# A helical minibinder against a Verrucomicrobiaceae NUDIX hydrolase

The starting design is an 82-residue minibinder that rests its first two helices against a NUDIX hydrolase from Verrucomicrobiaceae. Every structure and binding effect described here is computed rather than measured.

Target sequence: MVSNSFPSQSGNYFYEPVMQASAIPYEVTEEGIRVCLIATQNKKRWVFPKASQEGRCSREVAIRAAQEEAGVSGRISEKPVGHYKRLKGSCLYLVEVFPLEVTAYLRGWREIGERQRRWMDATQAAQVLVNPELQDMLWRALKALGPQVAAGAMQSGRVREQMS

Starting design: HKTLREILKEVIEELFKVLYEVEKREEENGEDLEELIWELKRAIIEAIDVLKDPNASEEELKARIAKSRAVLKKVREELAKQ

This is the structural model for those sequences.
């Protein structure tokens, strides 16, 4: 008998996503926003930290992903800037993405030495994030943080003419 | 006989089959198939999104079927070059 969950099918990985959360670790500098990327296990791509929720709060999971994969901690946003879907094998994932303002660096973390960590300005990050979904998440994070950058510019005694 | 949704489901299954073949070949031959894998994965995700949308129009379903078949054709042509 076919389930009423649409699109429900045998081997339902295709239609019911596994929930994940991801952090975009960032720092606000006088030159703009820098974000922290990590290399994939095969070292061919740069991505943001992420982890499976396994029933936990997505914000808590994103914080932990930043700690365990990138060795950073800080203040996570109250709301995600967006989400995207990814496919690995036959399993569909839905990833919620949260900017995280870095306030501390960890001396040791779970994946230290296994995955390279690199800080990049927004332009560099956009160039290396070849996955359009990750590019979209970066753009959304930068847009959400624009008022924060404007506030920083006012503290330096100048109102910026451009808010993007 | 078949509805557009049934056709789309079949095309999704075919995309998964080809993805498995491409991933297996990449594992054997290295990384030069990564672009095709990405295109297949994106096509699968987008096709599932349309399939799951109860309000998708016939035009949307037909367009998605056509786009998915175009990806299959492109990938099969690239595999045949090996």
């Amino acid at each position: 008998m076919v389930s009423n969950s649409f699109p429900s099918q045998s081997g339902n990985y295709f239609y019911e996503p596994v929930m994940q959360a991801s952090a975009i670790p960032y720092e606000v500098t006088e030159e703009g926003i820098r974000v922290c990327l990590i290399a994939t296990q095969n070292k061919k791509r740069w991505v943001f930290p992420k982890a499976s929720q396994e029933g936990r709060c997505s914000r808590e999971v994103a914080i932990r992903a930043a700690q365990e994969e990138a060795g950073v901690s800080g203040r996570i946003s109250e709301k995600p800037v967006g989400h995207y879907k990814r496919l690995k094998g036959s399993c569909l994932y839905l990833v919620e993405v949260f900017p995280l303002e870095v306030t501390a660096y960890l001396r040791g973390w779970r994946e230290i030495g296994e995955r390279q960590r690199r800080w990049m300005d927004a332009t560099q990050a956009a160039q290396v994030l070849v996955n359009p979904e990750l590019q979209d998440m970066l753009w959304r994070a930068l847009k959400a943080l624009g008022p924060q950058v404007a506030a920083g510019a006012m503290q330096s005694g100048r109102v910026r003419e451009q808010m993007s | 006989h078949k509805t557009l949704r049934e056709i789309l489901k079949e095309v999704i299954e075919e995309l998964f089959k080809v993805l498995y073949e491409v991933e297996k070949r990449e594992e054997e031959n290295g990384e030069d198939l990564e672009e095709l894998i990405w295109e297949l994965k994106r096509a699968i995700i987008e096709a599932i999104d349309v399939l799951k949308d109860p309000n998708a129009s016939e035009e949307e379903l037909k367009a998605r079927i056509a786009k998915s078949r175009a990806v299959l054709k492109k990938v099969r042509e690239e595999l045949a070059k090996q």

Binder residues Phe16, in helix 1, and Lys41, Ile44 and Ile45, in helix 2, gather around Leu87 on a target strand. Nearby, binder Asp49 forms a salt bridge with target Lys85, while binder Ile48 and Lys52 meet target Tyr15. Binder Trp38 lies against target Pro132, and binder Glu34 against target Arg45.

Each variant mutates the working design, meaning the best binder so far.

## 1. Lys41Phe and Lys52Arg

Both lysines sit in helix 2. Lys41 touches target Leu87 and hydrogen-bonds to its backbone, and Lys52 bonds to the backbone of target Tyr15. Replacing both is predicted to impair binding severely. No reliable pose emerges, so contacts cannot show which mutation is responsible.

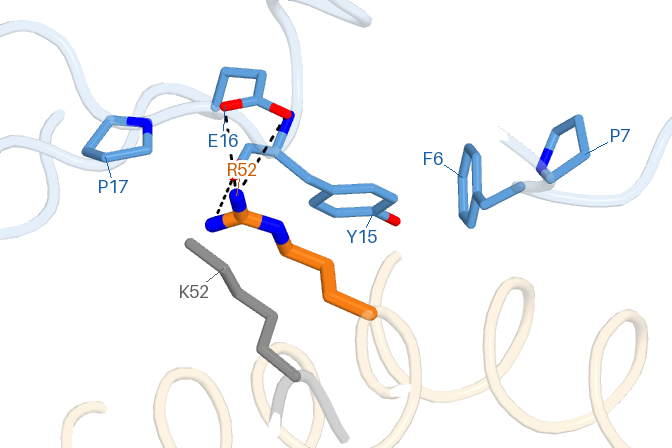
Lys52Arg near target Tyr15, Glu16 and Pro17, with the old side chain gray, the new one orange and target residues blue. These views use one predicted model apiece and draw its polar contacts as dashes; some don't hold up in repeat predictions, and the text doesn't count them.

## 2. Lys41Leu

Here only the lysine that bonds to target Leu87 changes. Predicted binding is much weaker, and again the binder cannot be placed with confidence. Leucine's side chain cannot donate a hydrogen bond and has no charge, so a polar anchor is probably lost.

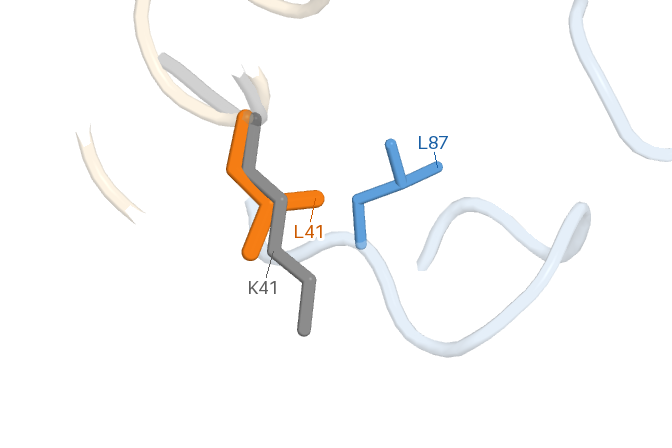
Lys41Leu beside target Leu87, with the variant laid onto the earlier design's pose.

## 3. Leu19Asn

Leu19, in helix 1, only grazes target Leu87 and Gly89. Asparagine is predicted to improve binding and enters the working design.

Its amide hydrogen-bonds to the backbone of target Gly89, and the binder shifts. Binder Glu23 gains a bond to the same backbone, Glu26 a salt bridge with target Arg45, and Ile45 contact with target Leu92. A polar group seems to suit this loop, though the gain may owe as much to the new pose.

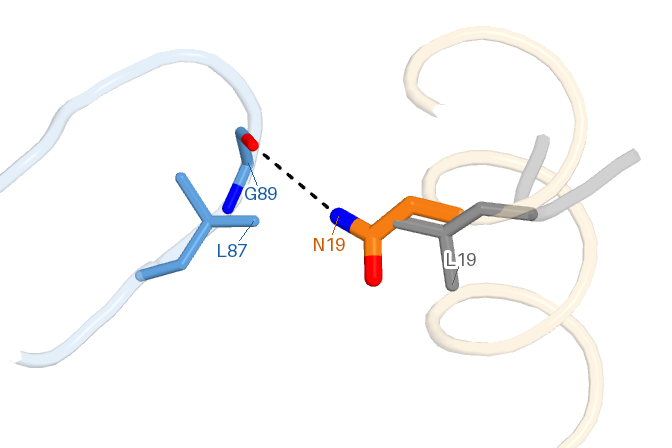
Leu19Asn with target Leu87 and Gly89.

## 4. Glu31Ile and Asp49Glu

Glu31, in a binder loop, brushes target Lys44, while Asp49, in helix 2, pairs with target Lys85. With both mutations, predicted binding is stronger, and both are kept.

Glu49 preserves the salt bridge, and Ile31 makes no lasting contact. Binder Glu23 now leans on target Lys88, but Asn19 loses its bond to target Gly89, and Lys41 its packing against target Leu87. Glutamate's longer reach may help, although neither mutation is tested alone.

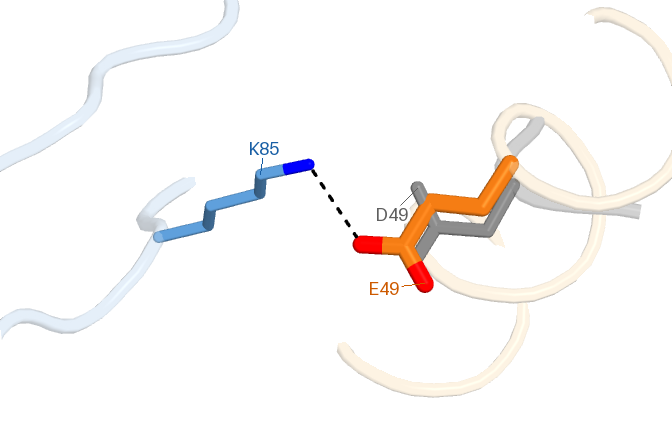
Asp49Glu with target Lys85.

## 5. Ile31Lys and Arg42Ile

Loop residue Ile31 has no steady partner, whereas Arg42, in helix 2, forms a salt bridge with target Glu133. This pair of mutations greatly weakens predicted binding.

Lys31 finds no partner either, and Ile42 scarcely reaches target Pro132. The pose moves, and binder Glu26 loses a backbone hydrogen bond to target Lys44. The missing salt bridge is a plausible cause, but the added lysine may contribute.

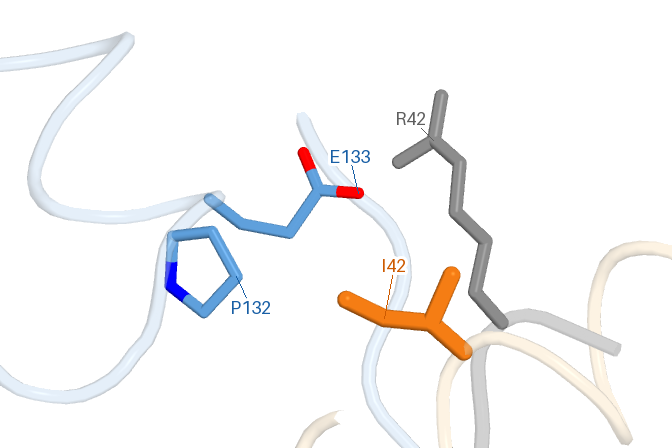
Arg42Ile with target Pro132 and Glu133.

## 6. Lys41Gln

In the working design, Lys41 still bonds to the backbone of target Leu87. Glutamine is predicted to impair binding.

Gln41 keeps that bond and packs against the leucine, yet binder Glu23 loses contact with target Lys88, and Lys52 its bond to target Tyr15. A hydrogen bond alone thus appears insufficient, and lysine's charge or length probably matters too.

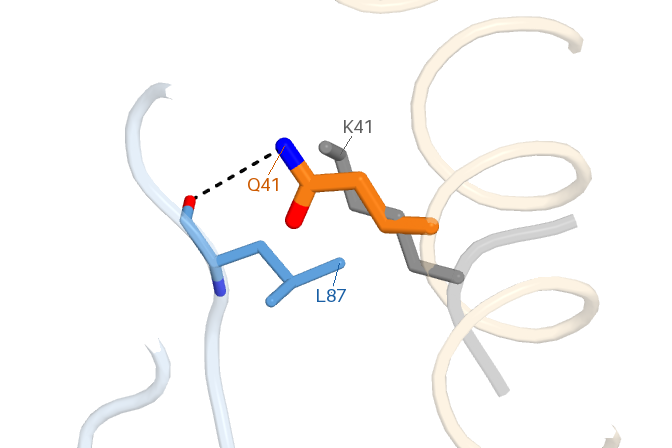
Lys41Gln with target Leu87.

## 7. Phe16His

Phe16 extends from helix 1 onto target Leu87 and Ser90. With histidine there, predicted binding is far weaker.

His16 only skims target Leu87 and Gly89. The binder shifts and, despite some new packing, loses the contacts of Glu23 with target Lys88 and Gly89 and of Trp38 with target Arg45. The smaller, more polar ring probably covers this hydrophobic patch poorly.

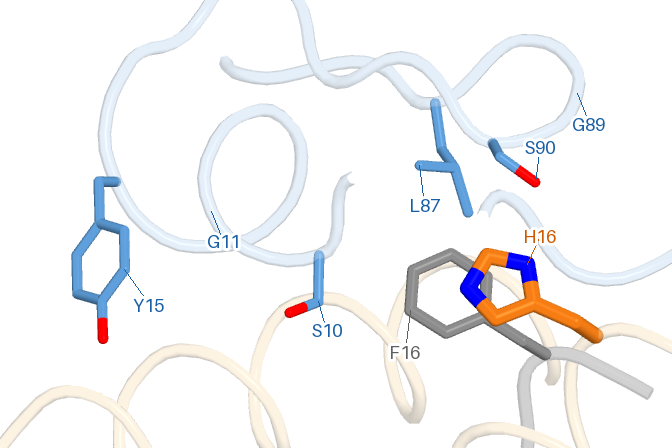
Phe16His with target Tyr15, Leu87, Gly89 and Ser90.

## 8. Trp38Tyr

Trp38, in helix 2, rests on target Arg45, Asn131 and Pro132. The mutation strengthens predicted binding and is carried forward.

Tyr38 hydrogen-bonds to target Arg45 and lies against target Val130, Asn131 and Pro132. Binder Lys41 regains its packing on target Leu87, while Ile45 leaves target Arg86. Tyrosine likely suits this mixed surface by offering both a ring for packing and a hydroxyl for the arginine.

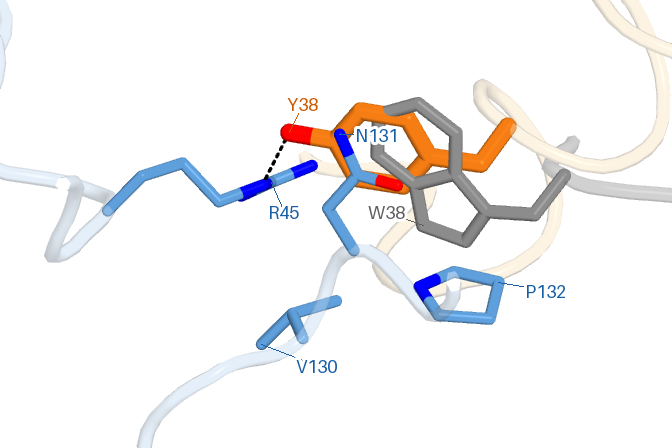
Trp38Tyr with target Arg45, Val130, Asn131 and Pro132.

## 9. Glu59Lys

Glu59, in helix 3, has no persistent contact with the target. Reversing its charge leaves predicted binding essentially unchanged. Lys59 also stays clear, which probably explains the tolerance. A new contact between binder Ile12 and target Tyr13 brings no evident benefit, and the mutation is not kept.

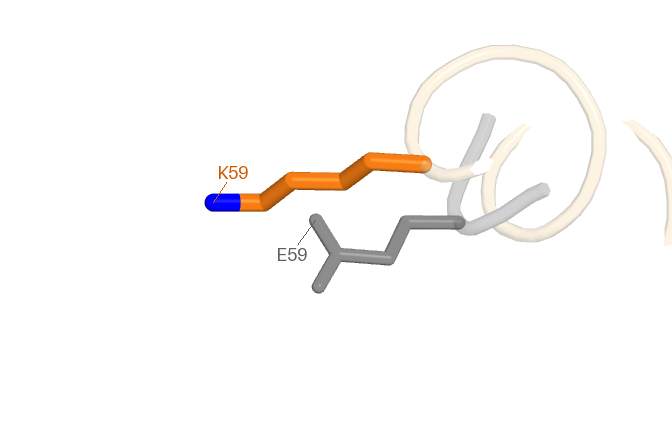
Glu59Lys, with no target residue close enough to draw.

## 10. Ile44Tyr and Ile45Asp

In helix 2, Ile44 touches target Leu87, and Ile45 touches target Lys85 and Leu92. Together the mutations are predicted to impair binding sharply.

Tyr44 bonds to the backbone of target Phe14 and meets both leucines. Asp45 pairs with target Lys85 but lies near the like charge of target Glu133. The shifted binder gains helix 1 contacts, but Glu27 loses its salt bridge with target Lys88, and Tyr38 its bond to target Arg45 and contact with target Val130. Added bulk, added charge or both may disturb the fit.

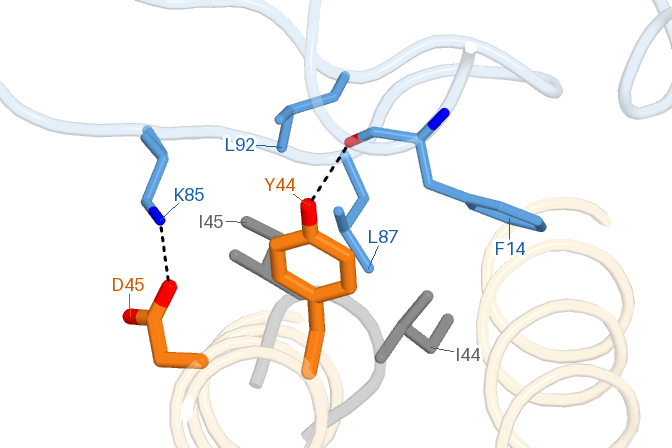
Ile44Tyr and Ile45Asp with target Phe14, Lys85, Leu87 and Leu92.

## 11. Asp32Tyr and Lys41Leu

Loop residue Asp32 forms a salt bridge with target Arg45, and Lys41 bonds to and packs against target Leu87. Predicted binding is weaker for this variant.

Tyr32 lies against target Arg45, and Leu41 against target Lys85, Arg86 and Leu87. The pose changes, breaking the salt bridges of binder Glu26 and Glu27 and the hydrogen bond of binder Tyr38. Packing seems a poor substitute for these polar links, consistent with Lys41Leu alone.

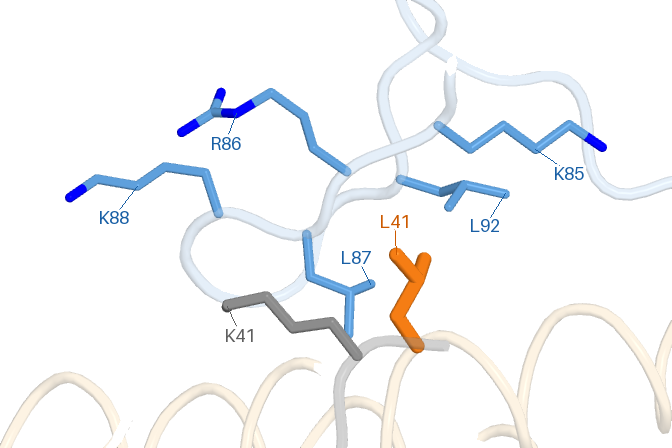
Lys41Leu with target Lys85, Arg86, Leu87, Lys88 and Leu92.

## 12. Asp53Asn

Asp53 occupies a binder loop and has no regular target partner. Predicted binding stays about the same. Asn53 makes no steady contact either, so this charge appears unimportant. Binder Ile12 again picks up target Tyr13, but the working design keeps aspartate.

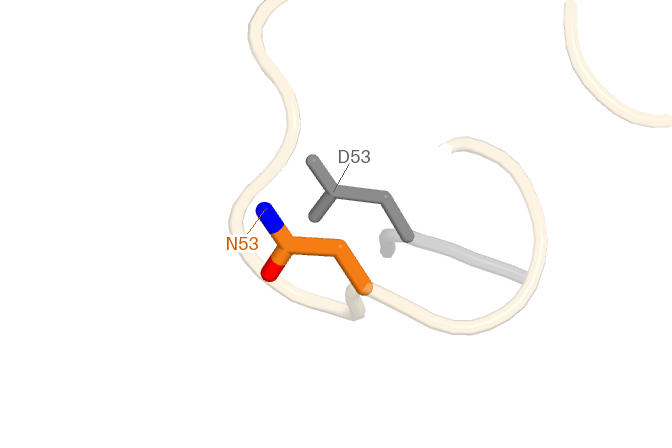
Asp53Asn, with no target residue near enough to show.

## 13. Glu27Asp

Glu27, in helix 1, forms a salt bridge with target Lys88. Shortening it has little effect on predicted binding. Asp27 hardly reaches the lysine, suggesting that this bridge contributes little by itself. Glutamate stays.

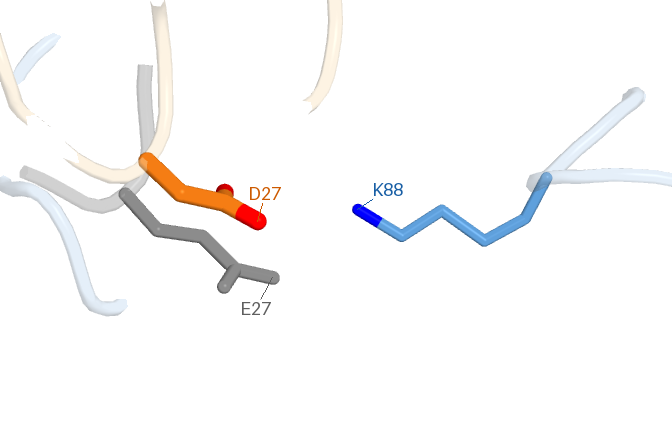
Glu27Asp with target Lys88.

## 14. Glu23Asp

Glu23, one helical turn earlier, lies along target Lys88 and bonds to the backbone of target Gly89. The same shortening here is predicted to impair binding.

Asp23 retains the bond but loses the packing. Binder Ile48 also leaves target Phe14, while Glu26 gains a backbone bond to target Asn42. Glutamate's extra methylene probably lets it pack and bond at once.

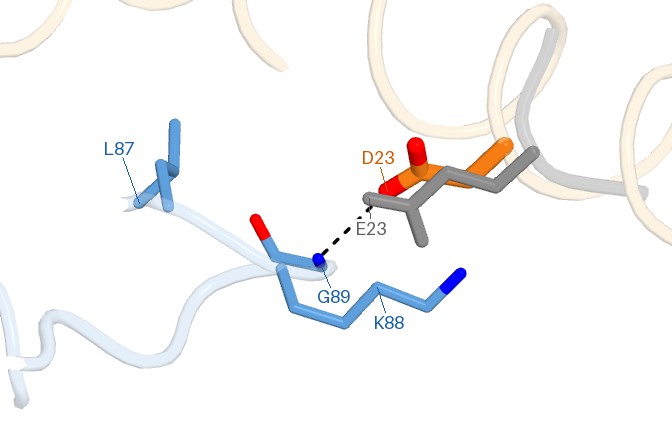
Glu23Asp with target Leu87, Lys88 and Gly89.

## 15. Glu26Arg

Glu26, in helix 1, pairs with target Arg45. After the charge reversal, predicted binding is weaker.

Arg26 touches that arginine, bringing two positive charges together. The binder shifts, and Glu27 loses its bridge to target Lys88 and Ile48 its contact with target Phe14. Trading attraction for repulsion is the likely cause.

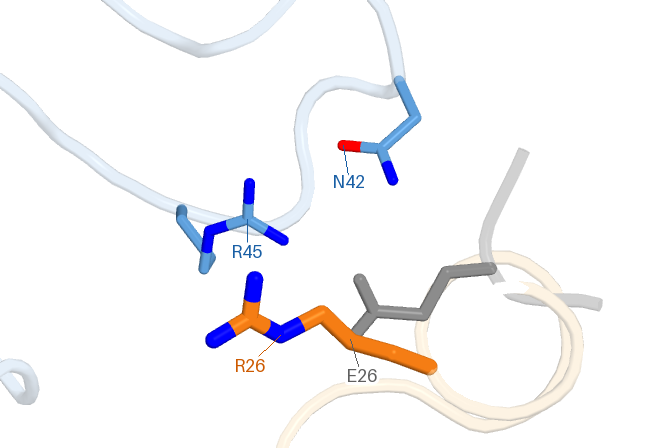
Glu26Arg with target Asn42 and Arg45.

## The final design and what the target favors

Variant 8 is the best overall, carrying Leu19Asn, Glu31Ile, Trp38Tyr and Asp49Glu. Its interface is modelled with confidence, and its predicted binding is much stronger than that of the starting design.

Final design: HKTLREILKEVIEELFKVNYEVEKREEENGIDLEELIYELKRAIIEAIEVLKDPNASEEELKARIAKSRAVLKKVREELAKQ

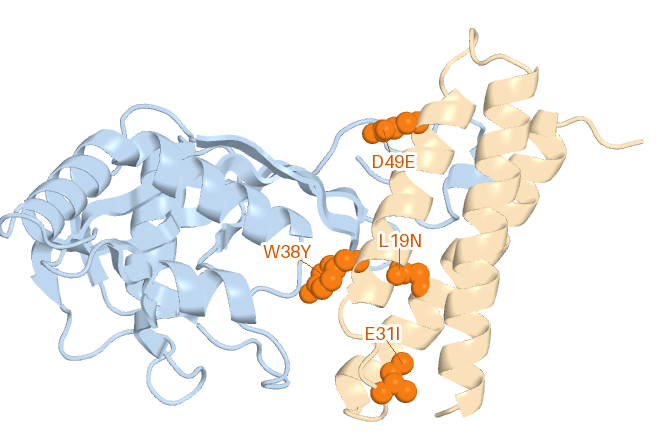
The final complex, with the target pale blue, the binder pale orange and side chains that differ from the start as orange spheres.

The predictions favor a hydrophobic center, with binder Phe16, Ile44, Ile45 and Ile48 covering target Phe14, Leu87 and Leu92. Beside it, they favor lysine at binder position 41, bonded to the backbone of target Leu87. Asparagine is preferred to leucine at binder position 19, although its hydrogen bond does not persist.

Around this center, the target's basic residues call for acidic and polar partners: binder Glu26, Asp32 and Tyr38 for target Arg45, the full length of binder Glu23 for target Lys88 and neighboring Gly89, and an acid at binder position 49 for target Lys85. Binder positions 27, 53 and 59 tolerate the mutations tried.

The predictions argue against replacing binder Lys41 with a neutral residue, putting histidine at 16, shortening Glu23 or making position 26 positive. Paired mutations suggest, less directly, avoiding extra bulk at binder position 44, an acid at 45 and the loss of Arg42.